The target was the YopX protein domain-containing protein.

Target sequence: MKIIFGYYDDEDFGLTAYPDILYSDKKKFDSSKEYKKEEEKIEGYRKFLITGIMEDFQYVEVLEDFLPEIKKVDTGKLKETEWDGQAFQHKINKKKVEFTHTIFGECEEYPKWSCKFDEYKKVLYGWDKFLKMPESLETKLEIEI

Starting minibinder: NRRLKEIFGPYRGGAEAAAEVLHIVYMVLVRYDPDDPEDAEIIDSFIDDVEEIADATDDLDERKAAVRELAKEYL

Predicted complex (target, then binder):
């Protein structure tokens, strides 16, 4: 799964950093069931992981305060930790990261959802690197998870 | 975000529709430090106005447009 970081120029908010998922070559594996399953998986990542990064770690300062906790989980110094963002509560251990919406909790539109810790770690480190790059419409960073 | 739960938790258009409006709200809130007393007053004023818009409109597109116009006052 490929993730891209970039900027768009919002008429009101100015240059705005955004993460998104790239759909590469999805047409080649398109049986109706396989495509639907892949689309549903990707939508879960957009709804929780991508949106969580976008809403909960908008500035490098916020992210830099949290990254030492991720390092401690990665090395086994912590068994678990959590982050309370604007949009999501992130519950983190070495196996997985579980997302709960801070407004709606667990509901039909925001079901219980998690990703692998290694996926989360890669996205956070990529986002940190991206936010330290020049703020420009031409600035992009791609990562693979 | 106790107040945002009260405003958007019972949203009849569904959680995903409310989340689209909340995105605009979050883009404003991120600019202010809630631990700074001056910023806390600005945040309270903004949330008061958001609540008024949420009470006055049920249409998603109209609500998003109104919240976006409001957001300009806080940039």
């Amino acid at each position: 799964m490929k993730i891209i970081f970039g900027y768009y120029d919002d008429e009101d908010f100015g240059l705005t950093a955004y993460p998104d998922i790239l759909y590469s070559d999805k047409k080649k594996f398109d049986s109706s069931k396989e495509y639907k399953k892949e689309e549903e998986k990707i939508e879960g990542y957009r709804k929780f992981l991508i949106t969580g990064i976008m809403e909960d770690f908008q500035y490098v300062e916020v992210l830099e305060d949290f990254l030492p906790e991720i390092k401690k989980v990665d090395t086994g110094k912590l068994k678990e930790t959590e982050w309370d963002g604007q949009a999501f509560q992130h519950k983190i251990n070495k196996k997985k990261v579980e997302f709960t919406h801070t407004i709606f909790g667990e509901c039909e539109e925001y079901p219980k959802w998690s990703c692998k810790f290694d996926e989360y770690k890669k996205v956070l480190y990529g986002w940190d690197k991206f936010l330290k790059m020049p703020e420009s419409l031409e600035t992009k960073l791609e990562i693979e998870i | 975000n106790r107040r945002l739960k009260e405003i958007f938790g019972p949203y009849r258009g569904g959680a995903e529709a409310a989340a689209e409006v909340l995105h605009i709200v979050y883009m404003v809130l991120v600019r202010y430090d809630p631990d700074d007393p001056e910023d806390a007053e600005i945040i309270d004023s903004f949330i008061d106005d958001v609540e008024e818009i949420a009470d006055a409109t049920d249409d998603l597109d109209e609500r998003k447009a109104a919240v976006r116009e409001l957001a300009k006052e806080y940039l």

All structures and effects on binding described here were computed rather than measured, and reflect how favorable each predicted interface looked.

## Mutant 1: V30->G

The starting design served as the first template. Its V30, in helix 2, rested against target Q58 and Y59. Set against that template, the V30->G mutant showed superior predicted binding and replaced it.

G30 made a backbone hydrogen bond to target Q86, and binder Y26 gained backbone hydrogen bonds to target Q58 and Q86. Glycine usually destabilizes a helix, but here removing the side chain probably let the main chain approach the target.

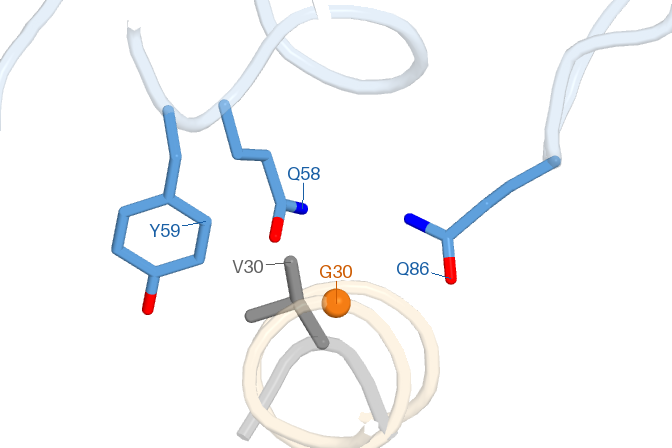
V30->G beside target Q58, Y59 and Q86, with the old side chain gray, the new residue orange and target residues blue. Each close-up shows one of several predicted models, with close polar atoms joined by dashes; the text goes by what most predictions agree on, which may be fewer bonds.

## Mutant 2: Y26->R

Besides making those backbone bonds, Y26 in helix 2 lay against target E55, Q86 and A87 and hydrogen-bonded to the Q86 backbone. Versus the template, Y26->R was predicted to be a far weaker binder and was dropped.

The mutant could not be placed reliably on the target, so its contacts were unknown. A flexible, charged side chain may have been a poor substitute for a flat ring.

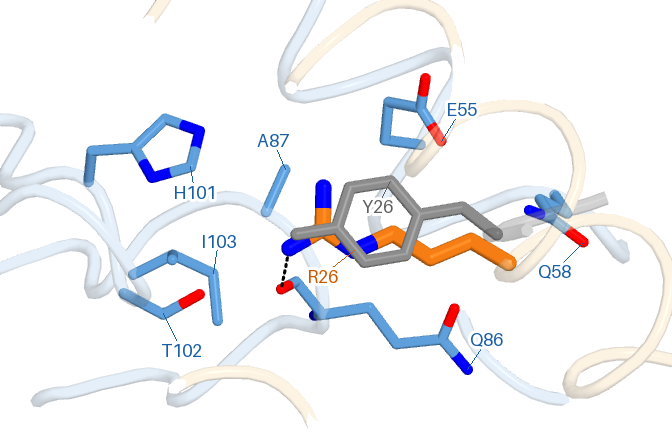
Y26->R with nearby target residues, including E55, Q58, Q86 and A87.

## Mutant 3: L4->A

L4, in binder helix 1, only grazed target I103. The computed effect of L4->A on binding was strongly negative, and the template was kept.

A4 grazed I103 too, so the contacts did not explain the loss. Leucine may have helped hold the binder's own helices in position.

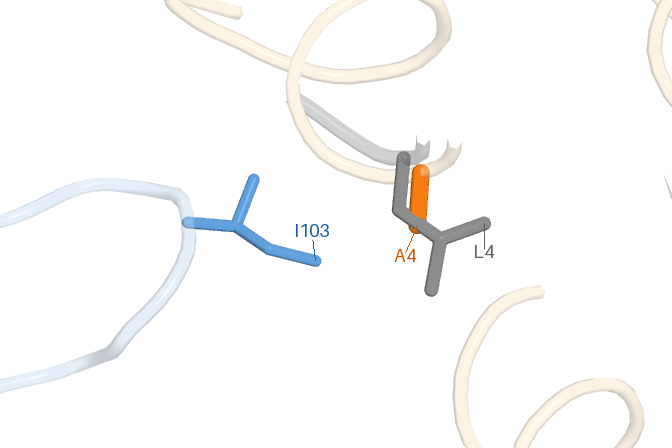
L4->A next to target I103.

## Mutant 4: L22->F

L22, in helix 2, sat against the hydrophobic target pair I103 and F104. Of the template and the L22->F mutant, the better predicted binder was the template, by a wide margin.

F22 touched the same pair, and binder K5 gained a hydrogen bond to the target T102 backbone, but binder Y26 lost its backbone bond to Q86. The bulkier ring probably nudged helix 2 out of its close fit.

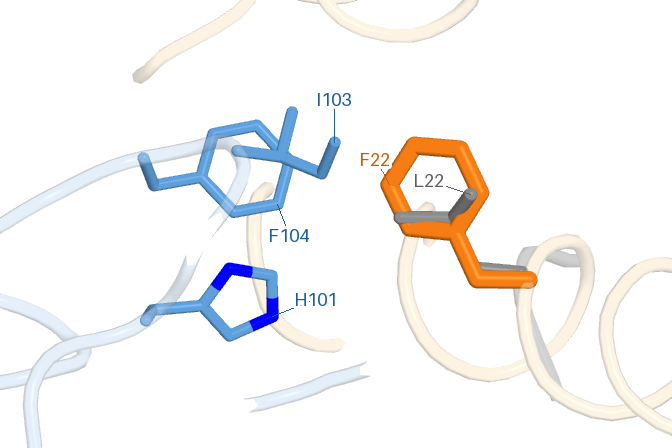
L22->F beside target H101, I103 and F104.

## Mutant 5: G14->R + I47->L

G14, in the loop before helix 2, brushed target E109, while I47 in helix 3 had no lasting target contact. Compared with the template, the double mutant had superior modelled binding, and both substitutions were carried forward.

Neither new residue added a contact. However, nearby binder R12 now hydrogen-bonded to the backbone of target F104 and E106. Replacing a flexible glycine may have settled the loop, although the two substitutions were not tested separately.

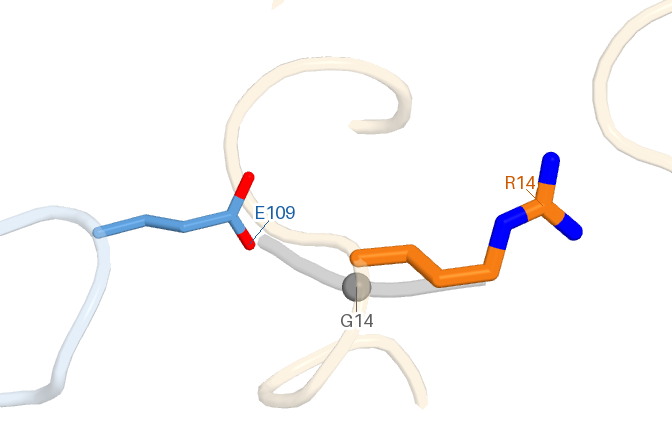
G14->R near target E109.

## Mutant 6: Y26->F + R63->I

This pair removed the hydroxyl from Y26, whose ring met target E55, Q86 and A87, and replaced R63, a helix 4 residue with no steady hold on the target. The mutant was predicted to be a stronger binder than the template and took its place.

F26 kept the ring contacts and its own backbone bonds to Q58 and Q86, losing only the side-chain hydrogen bond. I63 stayed off the interface. The hydroxyl therefore seemed dispensable, though either substitution could have supplied the gain.

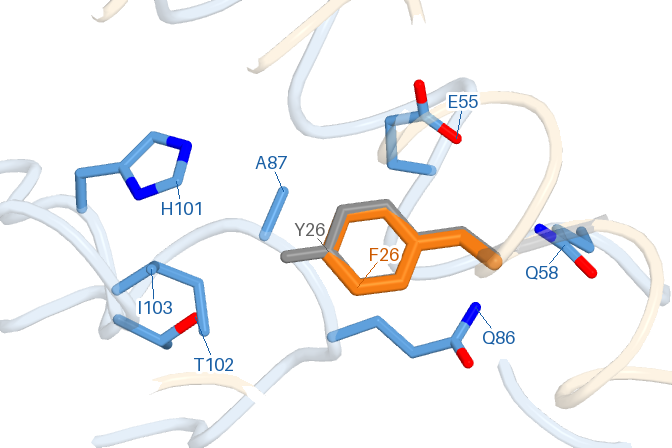
Y26->F among target residues including E55, Q58, Q86 and A87.

## Mutant 7: L22->G

L22->G removed the helix 2 side chain that lay against target I103 and F104. Its predicted effect on binding was negative, so leucine stayed.

G22 made no lasting contact. Binder L4 and F8 settled against I103 and F104 respectively, apparently without making up the loss. Together with the phenylalanine result, this suggested that the site suited a medium-sized hydrophobic side chain.

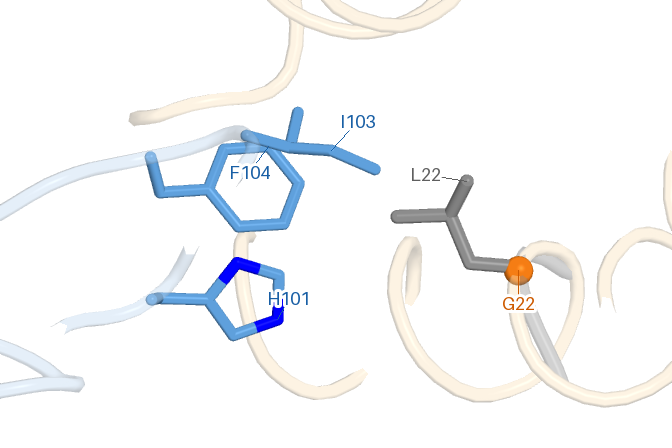
L22->G facing target H101, I103 and F104.

## Mutant 8: K5->V + R68->L

K5 in helix 1 leaned on target I103. R68 in helix 4 formed salt bridges with target D10 and D12 and lay against D12 and F13. Between template and mutant, neither was clearly the better predicted binder, and the template was retained.

V5 still met I103, while L68 touched only D12. Binder H23, A71 and K72 also lost their packing against target M54, F13 and D12 respectively. The R68 salt bridges thus seemed less important than they looked, unless valine offset their loss.

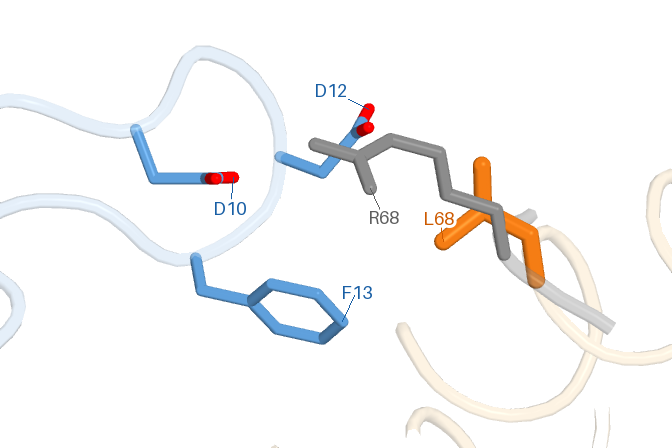
R68->L beside target D10, D12 and F13.

## Mutant 9: R12->W + F26->R

Loop residue R12 bonded to the backbone of target F104 and E106 and touched F104 and C107, while F26 covered target E55, Q86 and A87. Set against the template, the mutant was far inferior in computed binding and was discarded.

W12 only skimmed the target. R26 formed a salt bridge with E55 and hydrogen bonds to Q58, Q86 and T102, and binder N1 gained contacts too. These additions apparently could not replace the loop's hydrogen bonds and the ring, perhaps because burying polar groups costs them their bonds to water.

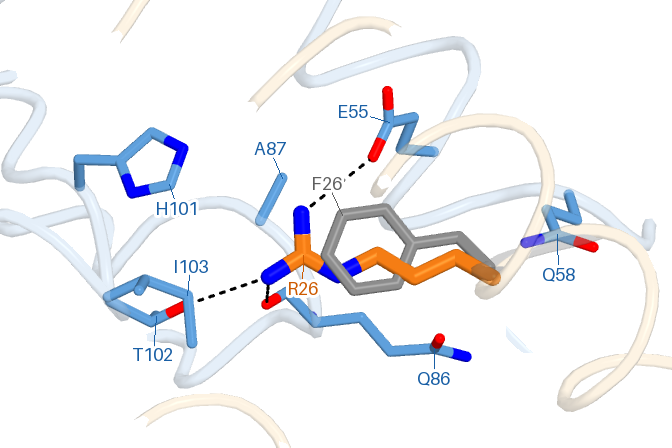
F26->R with target residues including E55, Q58, Q86 and T102.

## Mutant 10: R14->N + A19->F

R14 in the loop lightly touched target E109, and A19 in helix 2 just reached target F104 and Y110. Versus the template, this mutant was expected to be the weaker binder and was not kept.

N14 remained marginal. F19 reached target T51, E55, A87 and H101, and binder E16 gained contact with Y110, but F26 lost its contact with E55. The new ring may have competed with F26 for space, though a cost from N14 could not be excluded.

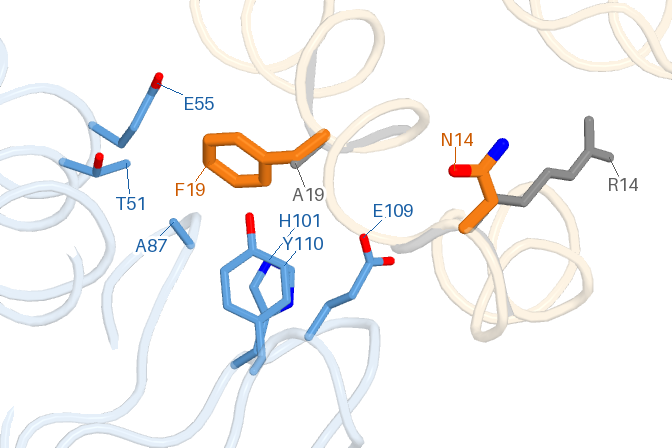
R14->N + A19->F with target T51, E55, A87, H101, E109 and Y110.

## Mutant 11: R12->W + A15->G

R12 held the target backbone at F104 and E106. A15, at the start of helix 2, nestled against target F104 and Y110 and made a backbone hydrogen bond to E109. The modelled effect of the pair on binding was strongly negative, leaving the template unchanged.

W12 touched F104 without hydrogen bonding, G15 barely reached E109, and binder E16 lost its salt bridge with target K47. New contacts from binder N1 and L4 did not rescue the mutant. Both substitutions plausibly loosened the same end of the interface.

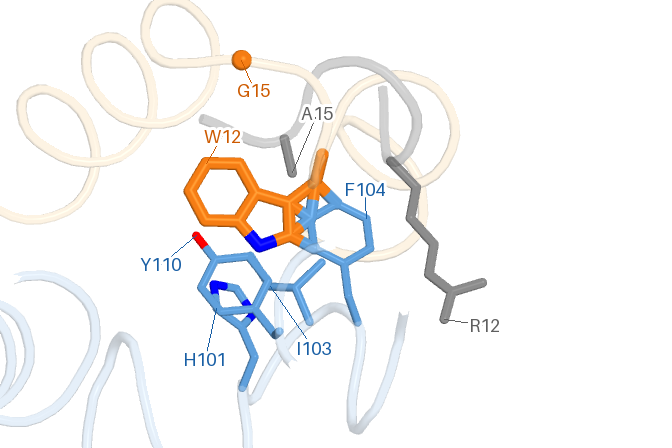
R12->W + A15->G near target H101, I103, F104 and Y110, with the old binder laid onto the new pose.

## Mutant 12: V50->I + T57->S

Neither V50 in helix 3 nor T57 in the following loop had a stable target contact. Of the template and this mutant, neither emerged as the better predicted binder, so the template stood.

I50 and S57 also stayed clear of the target. Such conservative changes away from the interface probably left the binding surface as it was.

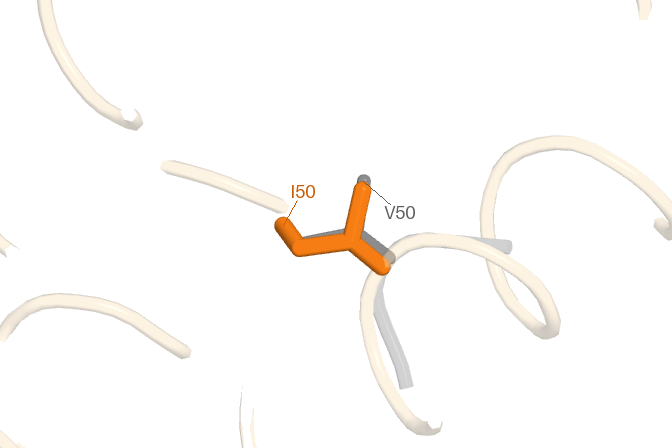
V50->I, with no target residue close enough to be drawn.

## Mutant 13: F8->W + F26->N

F8 in helix 1 made glancing contact with target I103 and F104, while the F26 ring spanned E55, Q86 and A87. Compared with the template, the mutant showed greatly inferior predicted binding and was set aside.

W8 remained peripheral. N26 hydrogen-bonded to E55 but lost the A87 contact and the backbone bond to Q86, while binder A19 gained contact with target Y110. Losing the ring was a likely cause, although the larger tryptophan may also have disturbed helix 1.

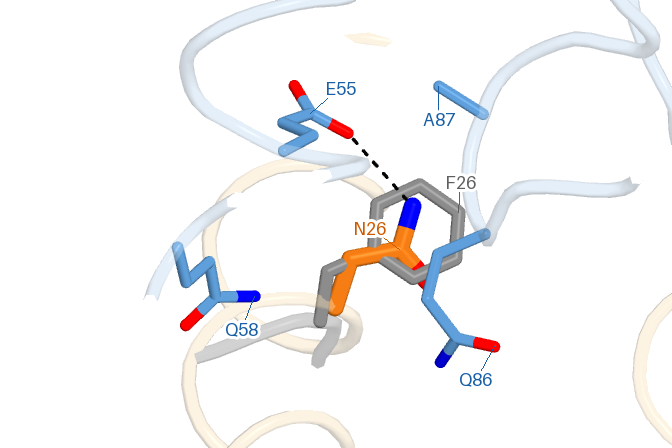
F26->N beside target E55, Q58, Q86 and A87.

## Mutant 14: F26->S + R68->K

These substitutions replaced the ring facing target E55, Q86 and A87 and the arginine bridging target D10 and D12. Versus the template, the mutant was computed to be the weaker binder, and neither change was adopted.

S26 kept only the E55 contact and the backbone bond to Q58. K68 retained the salt bridge to D12 but not D10, and binder A19 again met Y110. Since losing R68 had been tolerated in mutant 8, the small serine was the likelier cause.

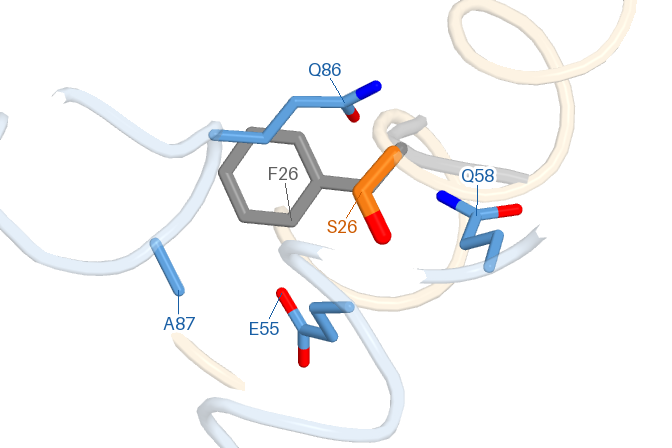
F26->S facing target E55, Q58, Q86 and A87.

## Mutant 15: F26->N + G30->M

F26 lay against target E55, Q86 and A87, and G30, one helical turn later, just skirted Q58, Y59 and Q86. The predicted effect of changing both was negative, and the template remained.

N26 touched only Q86 and lost both backbone bonds. M30 lay against Q58 and Y59 and made a backbone bond to Y59, and binder A19 met Y110. A side chain at position 30 may have held residue 26 away from the target, as valine seemed to, but its effect could not be separated from the loss of the ring.

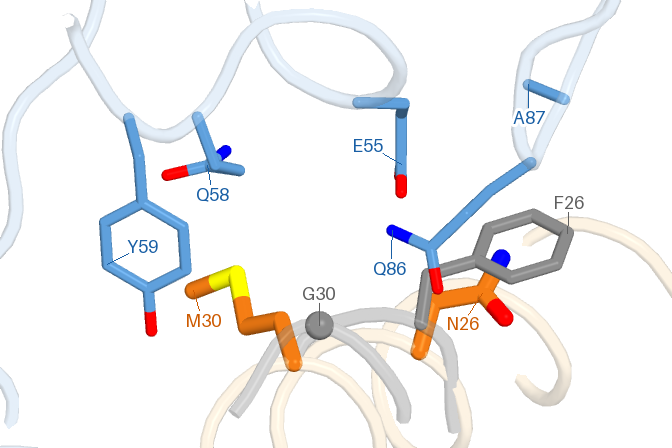
F26->N + G30->M with target E55, Q58, Y59, Q86 and A87.

## Mutant 16: R12->M + F26->V

R12 tied the binder's loop to the target backbone at F104 and E106, and F26 seated helix 2 against E55, Q86 and A87. Of the two designs, the template was by far the better predicted binder.

M12 touched F104 without hydrogen bonds, and V26 lost A87 and the backbone bond to Q86. Binder E16 also lost its backbone bond to E109, and binder M27 its contact with target F13. Hydrophobicity alone seemed insufficient to replace this pair's shape and hydrogen bonding.

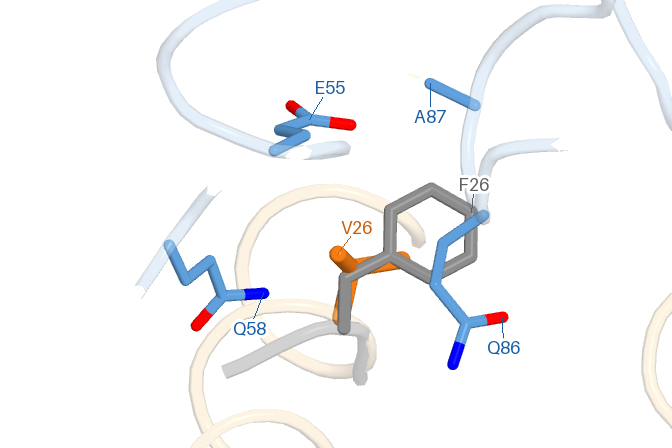
F26->V beside target E55, Q58, Q86 and A87.

## The best design and what the predictions favored

The best design was mutant 6, carrying V30->G + G14->R + I47->L + Y26->F + R63->I. It was predicted to bind far better than the starting design, with a confidently modelled interface.

Final sequence: NRRLKEIFGPYRGRAEAAAEVLHIVFMVLGRYDPDDPEDAEIIDSFLDDVEEIADATDDLDEIKAAVRELAKEYL

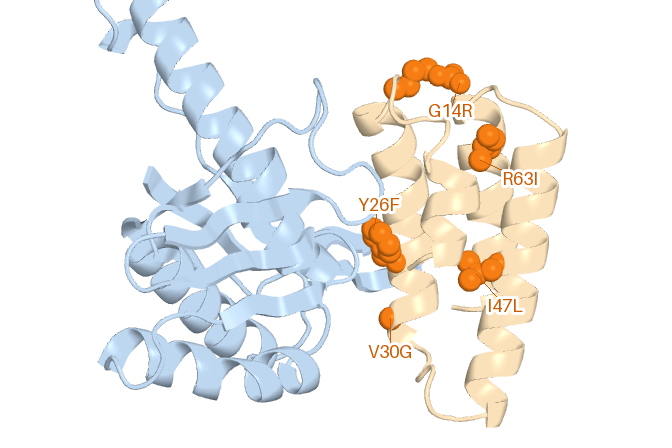
The whole final complex, with the target pale blue, the binder pale orange and side chains that differ from the start shown as orange spheres.

The predictions favored an interface built around binder helix 2. Position 26 did best with an aromatic ring against target E55, Q86 and A87, and position 22 with leucine against I103 and F104. Glycine at 30 appeared to allow close backbone hydrogen bonding. At the other end, the favored arrangement had R12 bonding to the target backbone at F104 and E106, small alanines at 15 and 19, and E16 paired with target K47, though the evidence there came from double mutants and E16 itself was never varied.

Binder I24, M27, A71 and L75 provided hydrophobic cover for target F13, H23 hydrogen-bonded to target E55, and R68 and K72 met the acidic D10 and D12 patch. Of these binder residues only R68 was varied, and it appeared replaceable.

The predictions argued against enlarging or removing the side chain at 22, and against trimming L4 despite its slight target contact. Every mutant that lacked the ring at 26 or replaced R12 was predicted to bind worse, even when it gained new contacts.